A single arginine is the only charged residue in the largely helical site considered here, on an anti-sigma factor antagonist from Streptomyces sp. col6. The binder is a nanobody, and every structure and binding effect described below is predicted by computation, not measured.

Target sequence: MSPLKITPDETPAGPALQVIGELDYASSAALSLRTEALRLSPGQRLVVDLSGVEFCDSTGITALLAARQHAQAAGATMVLDAVPTHLIRIFTLTGLDQVFTFRPGDLA

Starting nanobody: QVQLVESGGGLVQAGGSLRLSCAASRRLSITDAMAWFRQAPGKEREFVAKILWFFGPTTYGDSVKGRFTISRDKGKNTVYLQMDSLKPEDTAVYYCAAGSIFRSIETEENVDYWGQGTQVTVSS

Predicted starting complex, target first:
């Protein structure tokens, strides 16, 4: 079990978070706390890089949905980047591919 | 515990329309999915339509696609089924269903809560 690590960054369009490790029951609160602490302005993008996510369960996905709603409440847009294939399959099966916004080319 | 209360059933001529309503007893959340099922006499309960409660994406059974529309009013905590171009084959008891977005409630075994059902009868 890898501990969750969240690395912040800044882009011209807004903040970014690189999420590394397991996003699950034990770790999802860390993501929620980090996203709630972000300062987001209308028109900005919050990029969440999932390339390092080794495992994500329903609790982890719920935290991603909550982060999306946090950005939306601030007038910003959350964008998922580098989503692993196993997560894309879960999103497709649940219909969440129609809910999340992805970087161009990450989801066909 | 969630109580689901259906209404809007009745008798209608073929080609007509009906709108079913289902009110939930508690506020539904971002992880809830809602669905309609139906059961005709002598047949198994069949999936009709599903909506991700908070986010809106919908799925329809093949026999009703293009004729039925599932929707919701988050403020009234209510899901609807608009049934257009009704056929005698649509005659059934219609059930409201609730469950998690993380399980396919298109399968009745994954449904957490059922309504009491409302009768829809389509005459020719």
């Amino acid at each position: 079990m890898s501990p969750l690590k969240i690395t912040p960054d800044e882009t011209p369009a807004g903040p970014a978070l690189q999420v590394i490790g397991e996003l699950d029951y034990a770790s999802s609160a860390a993501l929620s706390l980090r996203t709630e602490a972000l300062r987001l302005s209308p028109g900005q993008r919050l990029v969440v890089d999932l390339s390092g996510v080794e495992f994500c369960d329903s609790t982890g996905i719920t935290a991603l949905l909550a982060a999306r709603q946090h950005a939306q409440a601030a007038g910003a847009t959350m964008v998922l980047d580098a989503v692993p294939t196993h997560l894309i399959r879960i999103f497709t099966l649940t219909g969440l591919d129609q809910v999340f916004t992805f970087r161009p080319g990450d989801l066909a | 515990q969630v109580q689901l209360v259906e209404s809007g059933g009745g008798l209608v001529q073929a080609g007509g329309s009906l709108r079913l309503s289902c009110a939930a007893s508690r506020r539904l959340s971002i992880t809830d999915a809602m669905a309609w099922f139906r059961q005709a006499p002598g047949k198994e309960r069949e999936f009709v339509a599903k909506i991700l409660w908070f986010f809106g994406p919908t799925t329809y059974g093949d026999s009703v696609k293009g004729r039925f529309t599932i929707s919701r009013d988050k403020g009234k905590n209510t899901v609807y089924l608009q049934m257009d171009s009704l056929k005698p084959e649509d005659t059934a008891v219609y059930y409201c269903a609730a469950g998690s977005i993380f399980r396919s409630i298109e399968t009745e075994e994954n449904v957490d809560y059922w309504g009491q059902g409302t009768q829809v009868t389509v005459s020719s």

Residues are numbered sequentially along each chain, not by an antibody scheme. Each design is made from and compared with the baseline, the best design so far, which is initially the starting nanobody.

## Design 1: F55L

In the binder's CDR2, F55 rests against target L65, R68 and V99. Its mutation to leucine is predicted to weaken binding greatly. No reliable pose emerges, but the smaller side chain plausibly covers too little of this patch.

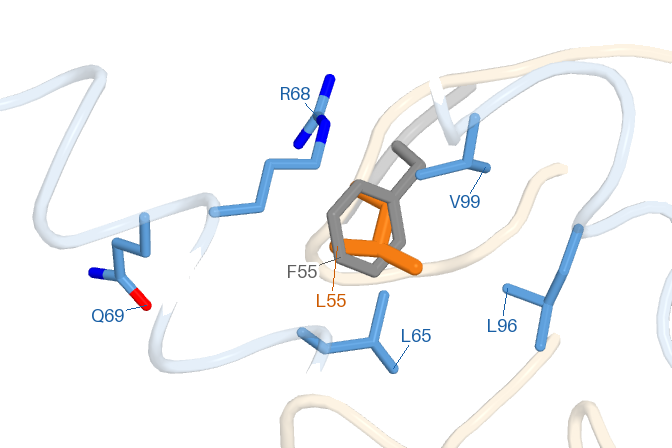
F55L beside target L65, R68 and V99, with the old side chain in gray, the new one in orange and target residues in blue. These views use one predicted model apiece and draw its polar contacts as dashes; some don't hold up in repeat predictions, and the text doesn't count them.

## Design 2: P57T

Threonine replaces binder P57, a CDR2 residue lying against target Q98 and V99. The calculation strongly disfavors the mutation and cannot place the binder with confidence. The proline ring may both supply a contact and restrain the loop.

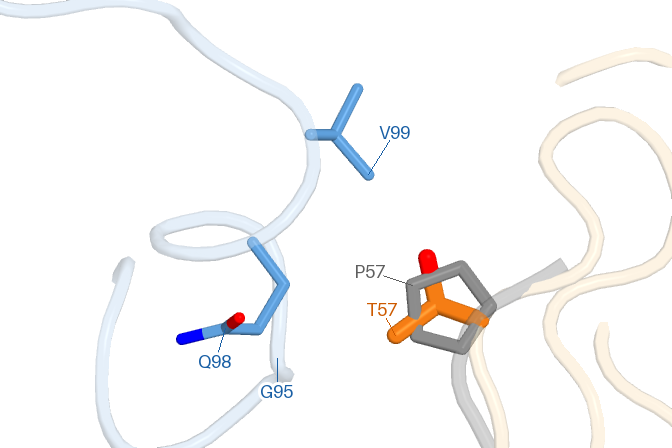
P57T with target G95, Q98 and V99.

## Design 3: P57G

The same proline becomes glycine, removing the ring that meets target Q98 and V99. A large loss is predicted. The pose is uncertain, though a lost contact and a more flexible backbone could both contribute.

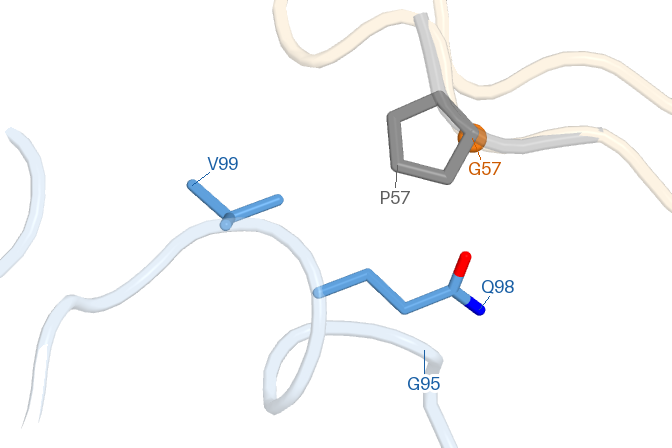
P57G laid onto the baseline pose, near target G95, Q98 and V99.

## Design 4: L52Y

Binder L52, in CDR2, only grazes target T94, G95, L96 and V99. With tyrosine here, the nanobody is predicted to bind far worse. No dependable complex is found; perhaps the space is too tight for a rigid ring, despite the light contacts.

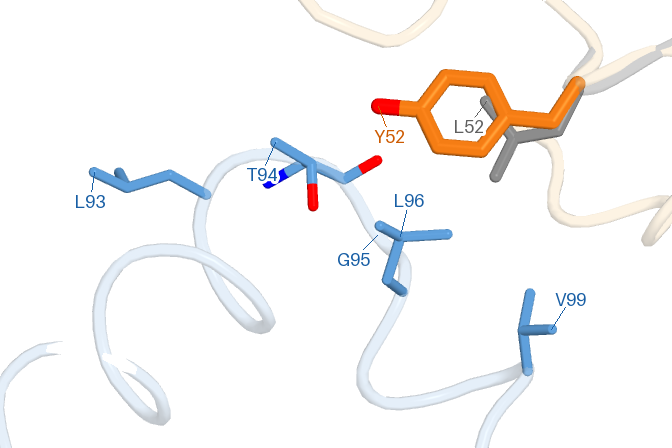
L52Y superimposed on the baseline pose, with target T94, G95, L96 and V99.

## Design 5: T31L

In CDR1, binder T31 brushes target T62 and is changed to leucine. The mutation is computed to be unfavorable. Without a trustworthy pose, the contacts offer no explanation.

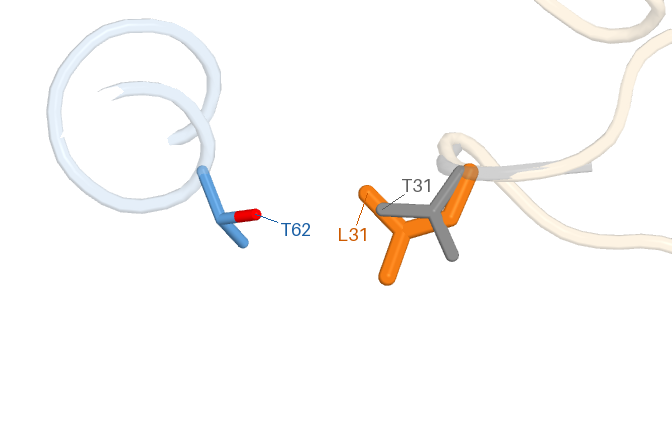
T31L next to target T62.

## Design 6: F55E

Glutamate takes the place of binder F55, whose ring meets target L65, R68 and V99. Predicted binding is much weaker, and the binder's position is unresolved. Any attraction to R68 probably fails to repay the cost of putting a charge against two nonpolar side chains.

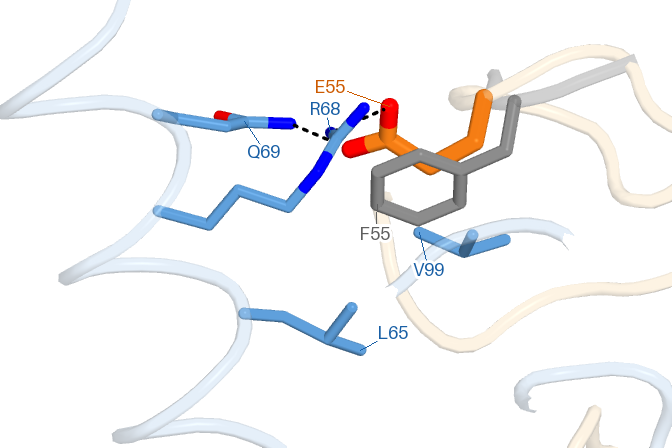
F55E with target L65, R68, Q69 and V99.

## Design 7: F102Y

Binder F102, in CDR3, sits against target S58 and I61, and tyrosine adds a hydroxyl to its ring. Predicted binding is essentially unchanged, so the starting nanobody remains the baseline.

Y102 keeps both contacts and forms a hydrogen bond with target T62, while binder K50 and S104 gain hydrogen bonds to the backbone of target T94 and L93, respectively. These bonds may merely replace those the same groups would make with water.

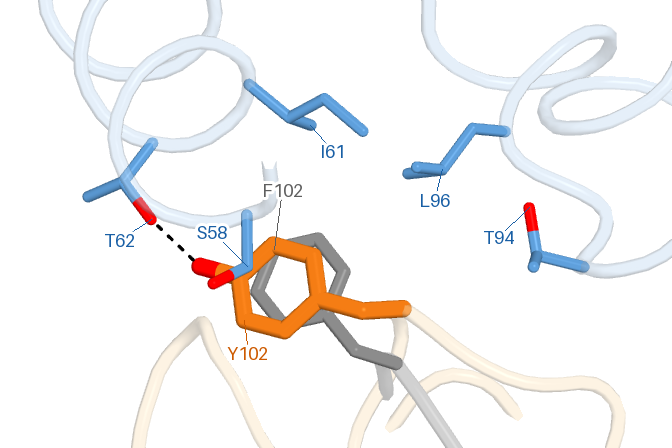
F102Y among target S58, I61 and T62.

## Design 8: F102I

Isoleucine replaces the ring of binder F102 at target S58 and I61. The result is a large predicted loss, with no well-defined pose. A shorter, branched side chain may be unable to reproduce the ring's reach and flat face.

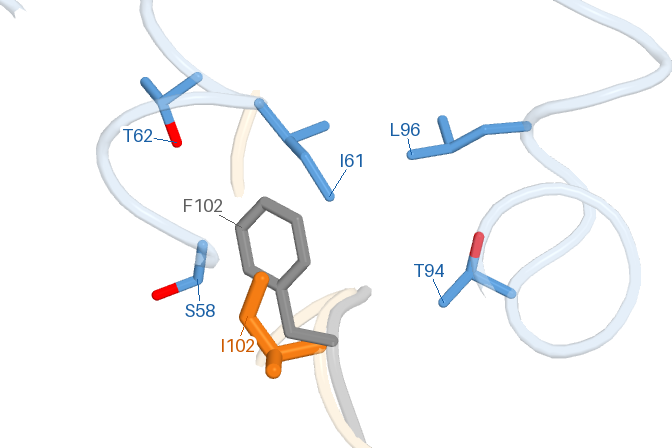
F102I laid onto the baseline pose, near target S58, I61 and T62.

## Design 9: I30L

Binder I30, in CDR1, makes only glancing contact with target L65. Mutation to its isomer leucine is favored by the calculation, and I30L enters the baseline.

L30 now packs against L65, and the neighboring binder residue T31 settles onto target T62. Moving the branch point one carbon away from the backbone seems to improve the fit at the same size and with similar hydrophobicity.

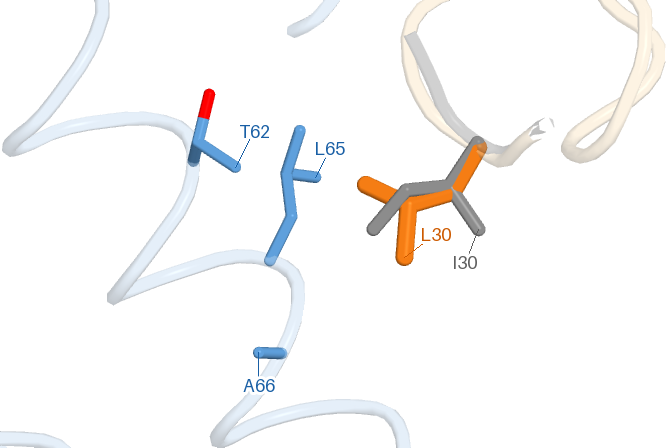
I30L with target T62, L65 and A66.

## Design 10: I101K

In CDR3, binder I101 lies against target L96. A lysine here is computed to be highly unfavorable. The complex cannot be modelled reliably, but a charged group is probably a poor partner for that leucine.

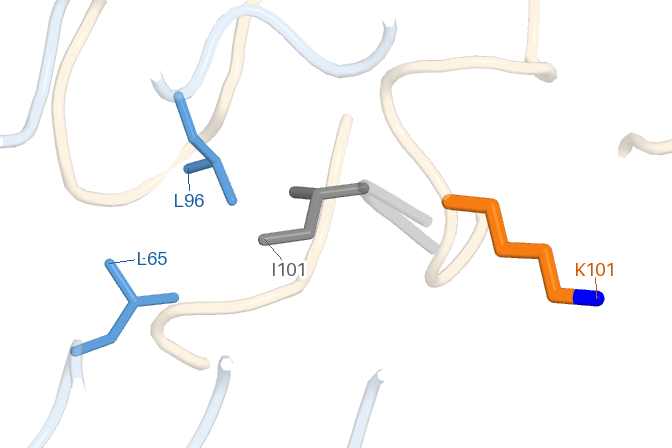
I101K overlaid on the baseline pose, beside target L65 and L96.

## Design 11: P57I

Isoleucine offers a larger nonpolar side chain where binder P57 meets target Q98 and V99. This design is predicted to bind much more weakly and has no settled pose. Since threonine and glycine fare similarly, proline's particular shape or backbone constraint seems to matter more than hydrophobicity alone.

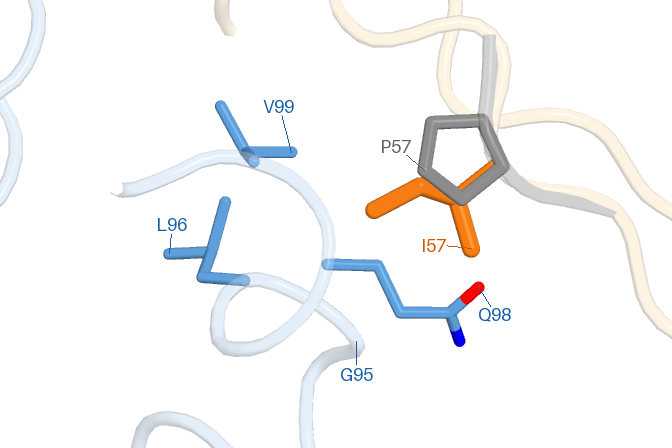
P57I laid onto the baseline pose, with target G95, L96, Q98 and V99.

## Design 12: F55W

Binder F55, in contact with target L65, R68 and V99, becomes tryptophan. The nanobody is predicted to bind more tightly, and F55W joins I30L in the baseline.

W55 meets those same residues. Its broader ring probably covers them more fully, including the nonpolar stretch of the arginine side chain.

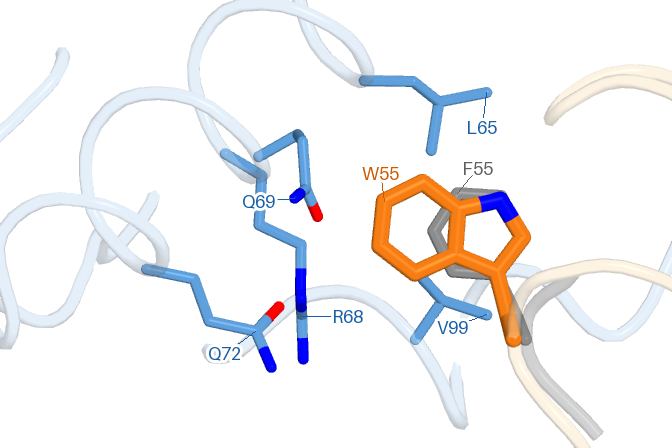
F55W among target L65, R68, Q69 and V99.

## Design 13: I101L

Leucine replaces binder I101, the partner of target L96. The mutation is computed to be roughly neutral and is not retained. L101 preserves the contact, suggesting that nonpolar character matters more here than the position of the branch.

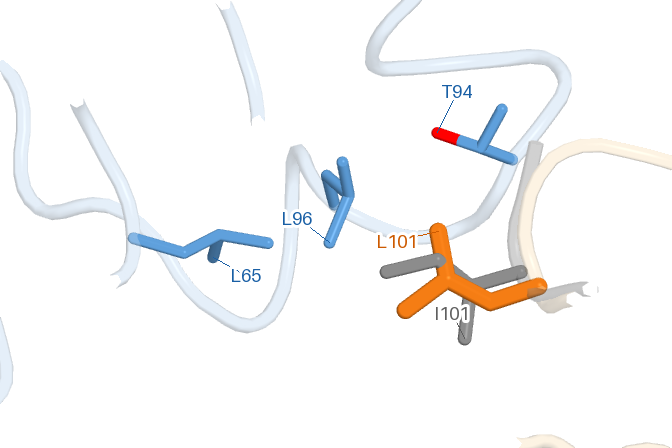
I101L near target L65, T94 and L96.

## Design 14: S104Q

Binder S104, in CDR3, has no persistent contact with the target. Changing it to glutamine brings a predicted gain, and the baseline now carries I30L, F55W and S104Q.

Q104 forms a hydrogen bond with the backbone of target L93 and also packs against that residue. The longer side chain apparently spans a gap that serine does not bridge consistently.

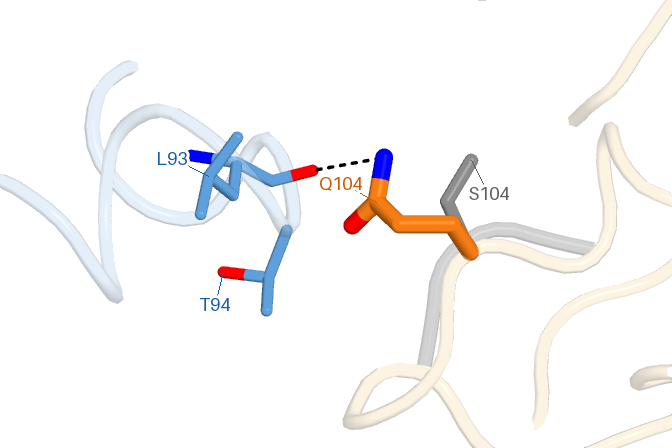
S104Q beside target L93 and T94.

## Design 15: W55L

In the current baseline, binder W55 touches target L65, R68, Q69 and V99. Its replacement by leucine is strongly disfavored by the calculation. L55 retains only L65 and V99, and binder I101 loses its packing on target L96. The large ring may therefore help seat other parts of the interface as well.

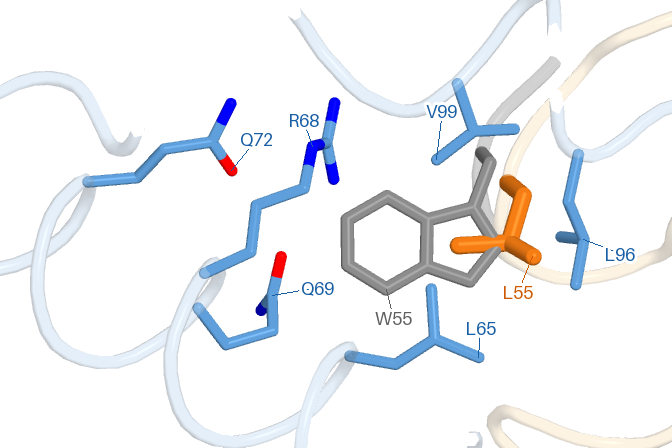
W55L with target L65, R68, Q69, L96 and V99.

## Design 16: K50Y

Tyrosine is substituted for binder K50, a CDR2 residue in faint contact with target T94. Predicted binding is far worse. No credible pose is available to explain this, although a bulky ring might not fit where flexible lysine does.

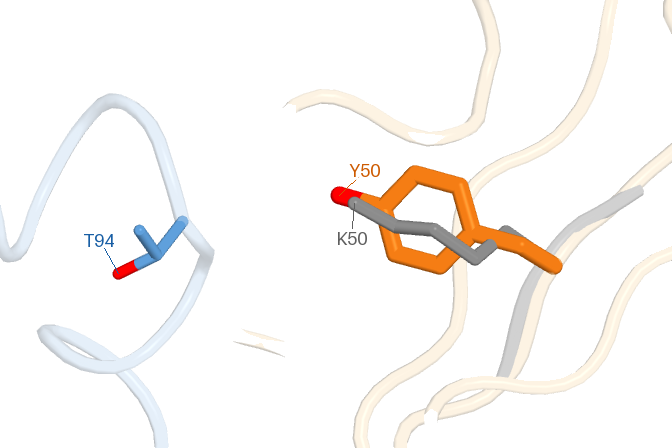
K50Y superimposed on the baseline pose, next to target T94.

## Design 17: W55V

Valine replaces binder W55 over target L65, R68, Q69 and V99. The predicted loss is large. V55 reaches only V99, and a new contact between binder L30 and target A66 does not compensate. As with leucine, the side chain appears too small to span the patch.

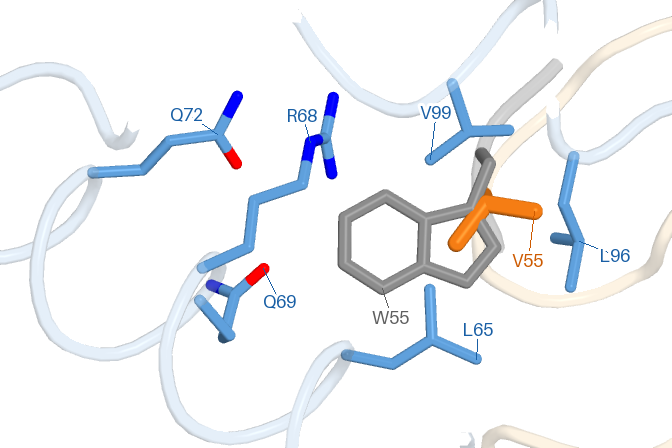
W55V among target L65, R68, Q69 and V99.

## Design 18: F102Q

Binder F102, resting on target S58 and I61, is mutated to glutamine. The change is computed to be very unfavorable. The nanobody adopts a different pose, in which the backbone of Q102 hydrogen-bonds to target R68 and its side chain to the backbone of target Q98. This shift suggests that the aromatic ring helps anchor the original orientation.

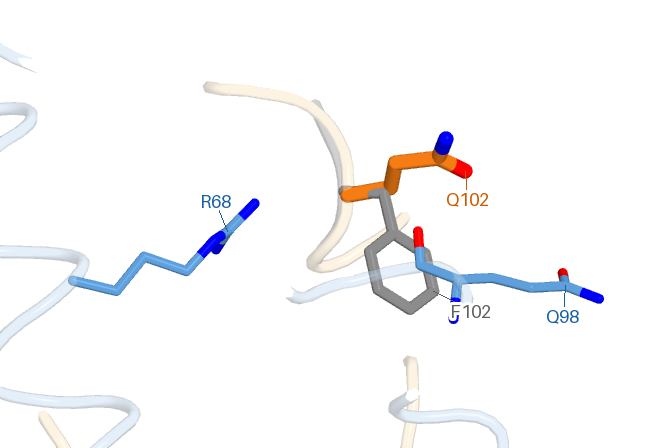
F102Q with the baseline binder laid onto the new pose, near target R68 and Q98.

## What the target asks of a binder

The best design overall is design 14, which combines I30L, F55W and S104Q. It has a confidently modelled interface and is predicted to bind far better than the starting nanobody.

Final sequence: QVQLVESGGGLVQAGGSLRLSCAASRRLSLTDAMAWFRQAPGKEREFVAKILWFWGPTTYGDSVKGRFTISRDKGKNTVYLQMDSLKPEDTAVYYCAAGSIFRQIETEENVDYWGQGTQVTVSS

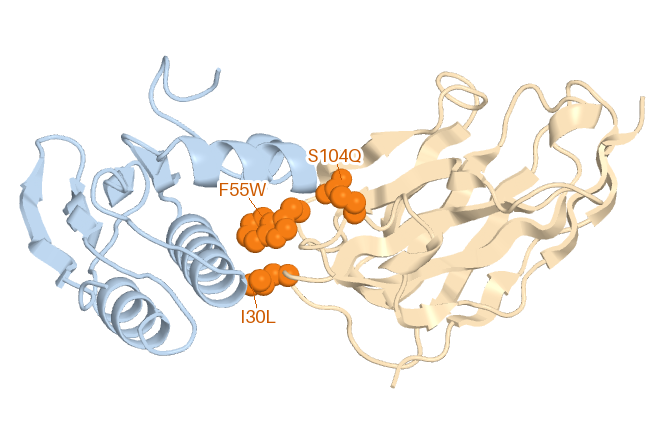
The final complex, with the target in pale blue, the binder in pale orange and the side chains introduced by I30L, F55W and S104Q as orange spheres.

The predictions favor an interface built mainly on close nonpolar packing. In CDR2, they call for a large aromatic residue at position 55, preferably tryptophan, across target L65, R68, Q69 and V99, and for proline at 57 against target Q98 and V99. Binder F54 also meets target Q69, but its contribution is untested.

In CDR3, they favor isoleucine or leucine at 101 against target L96, phenylalanine or tyrosine at 102 against target S58 and I61, and glutamine at 104, which combines packing with a hydrogen bond to the backbone of target L93. In CDR1, leucine is preferred to isoleucine at 30, beside target L65, and threonine to leucine at 31, beside target T62.

The calculations argue against glutamate at binder position 55, lysine at 101, nonaromatic replacements at 55 or 102, loss of the proline at 57, and tyrosine at 50 or 52. Light contact need not mean room for a larger residue, and extra hydrogen bonds alone do not ensure a predicted gain. The favored mutations preserve the existing packing and refine or extend it.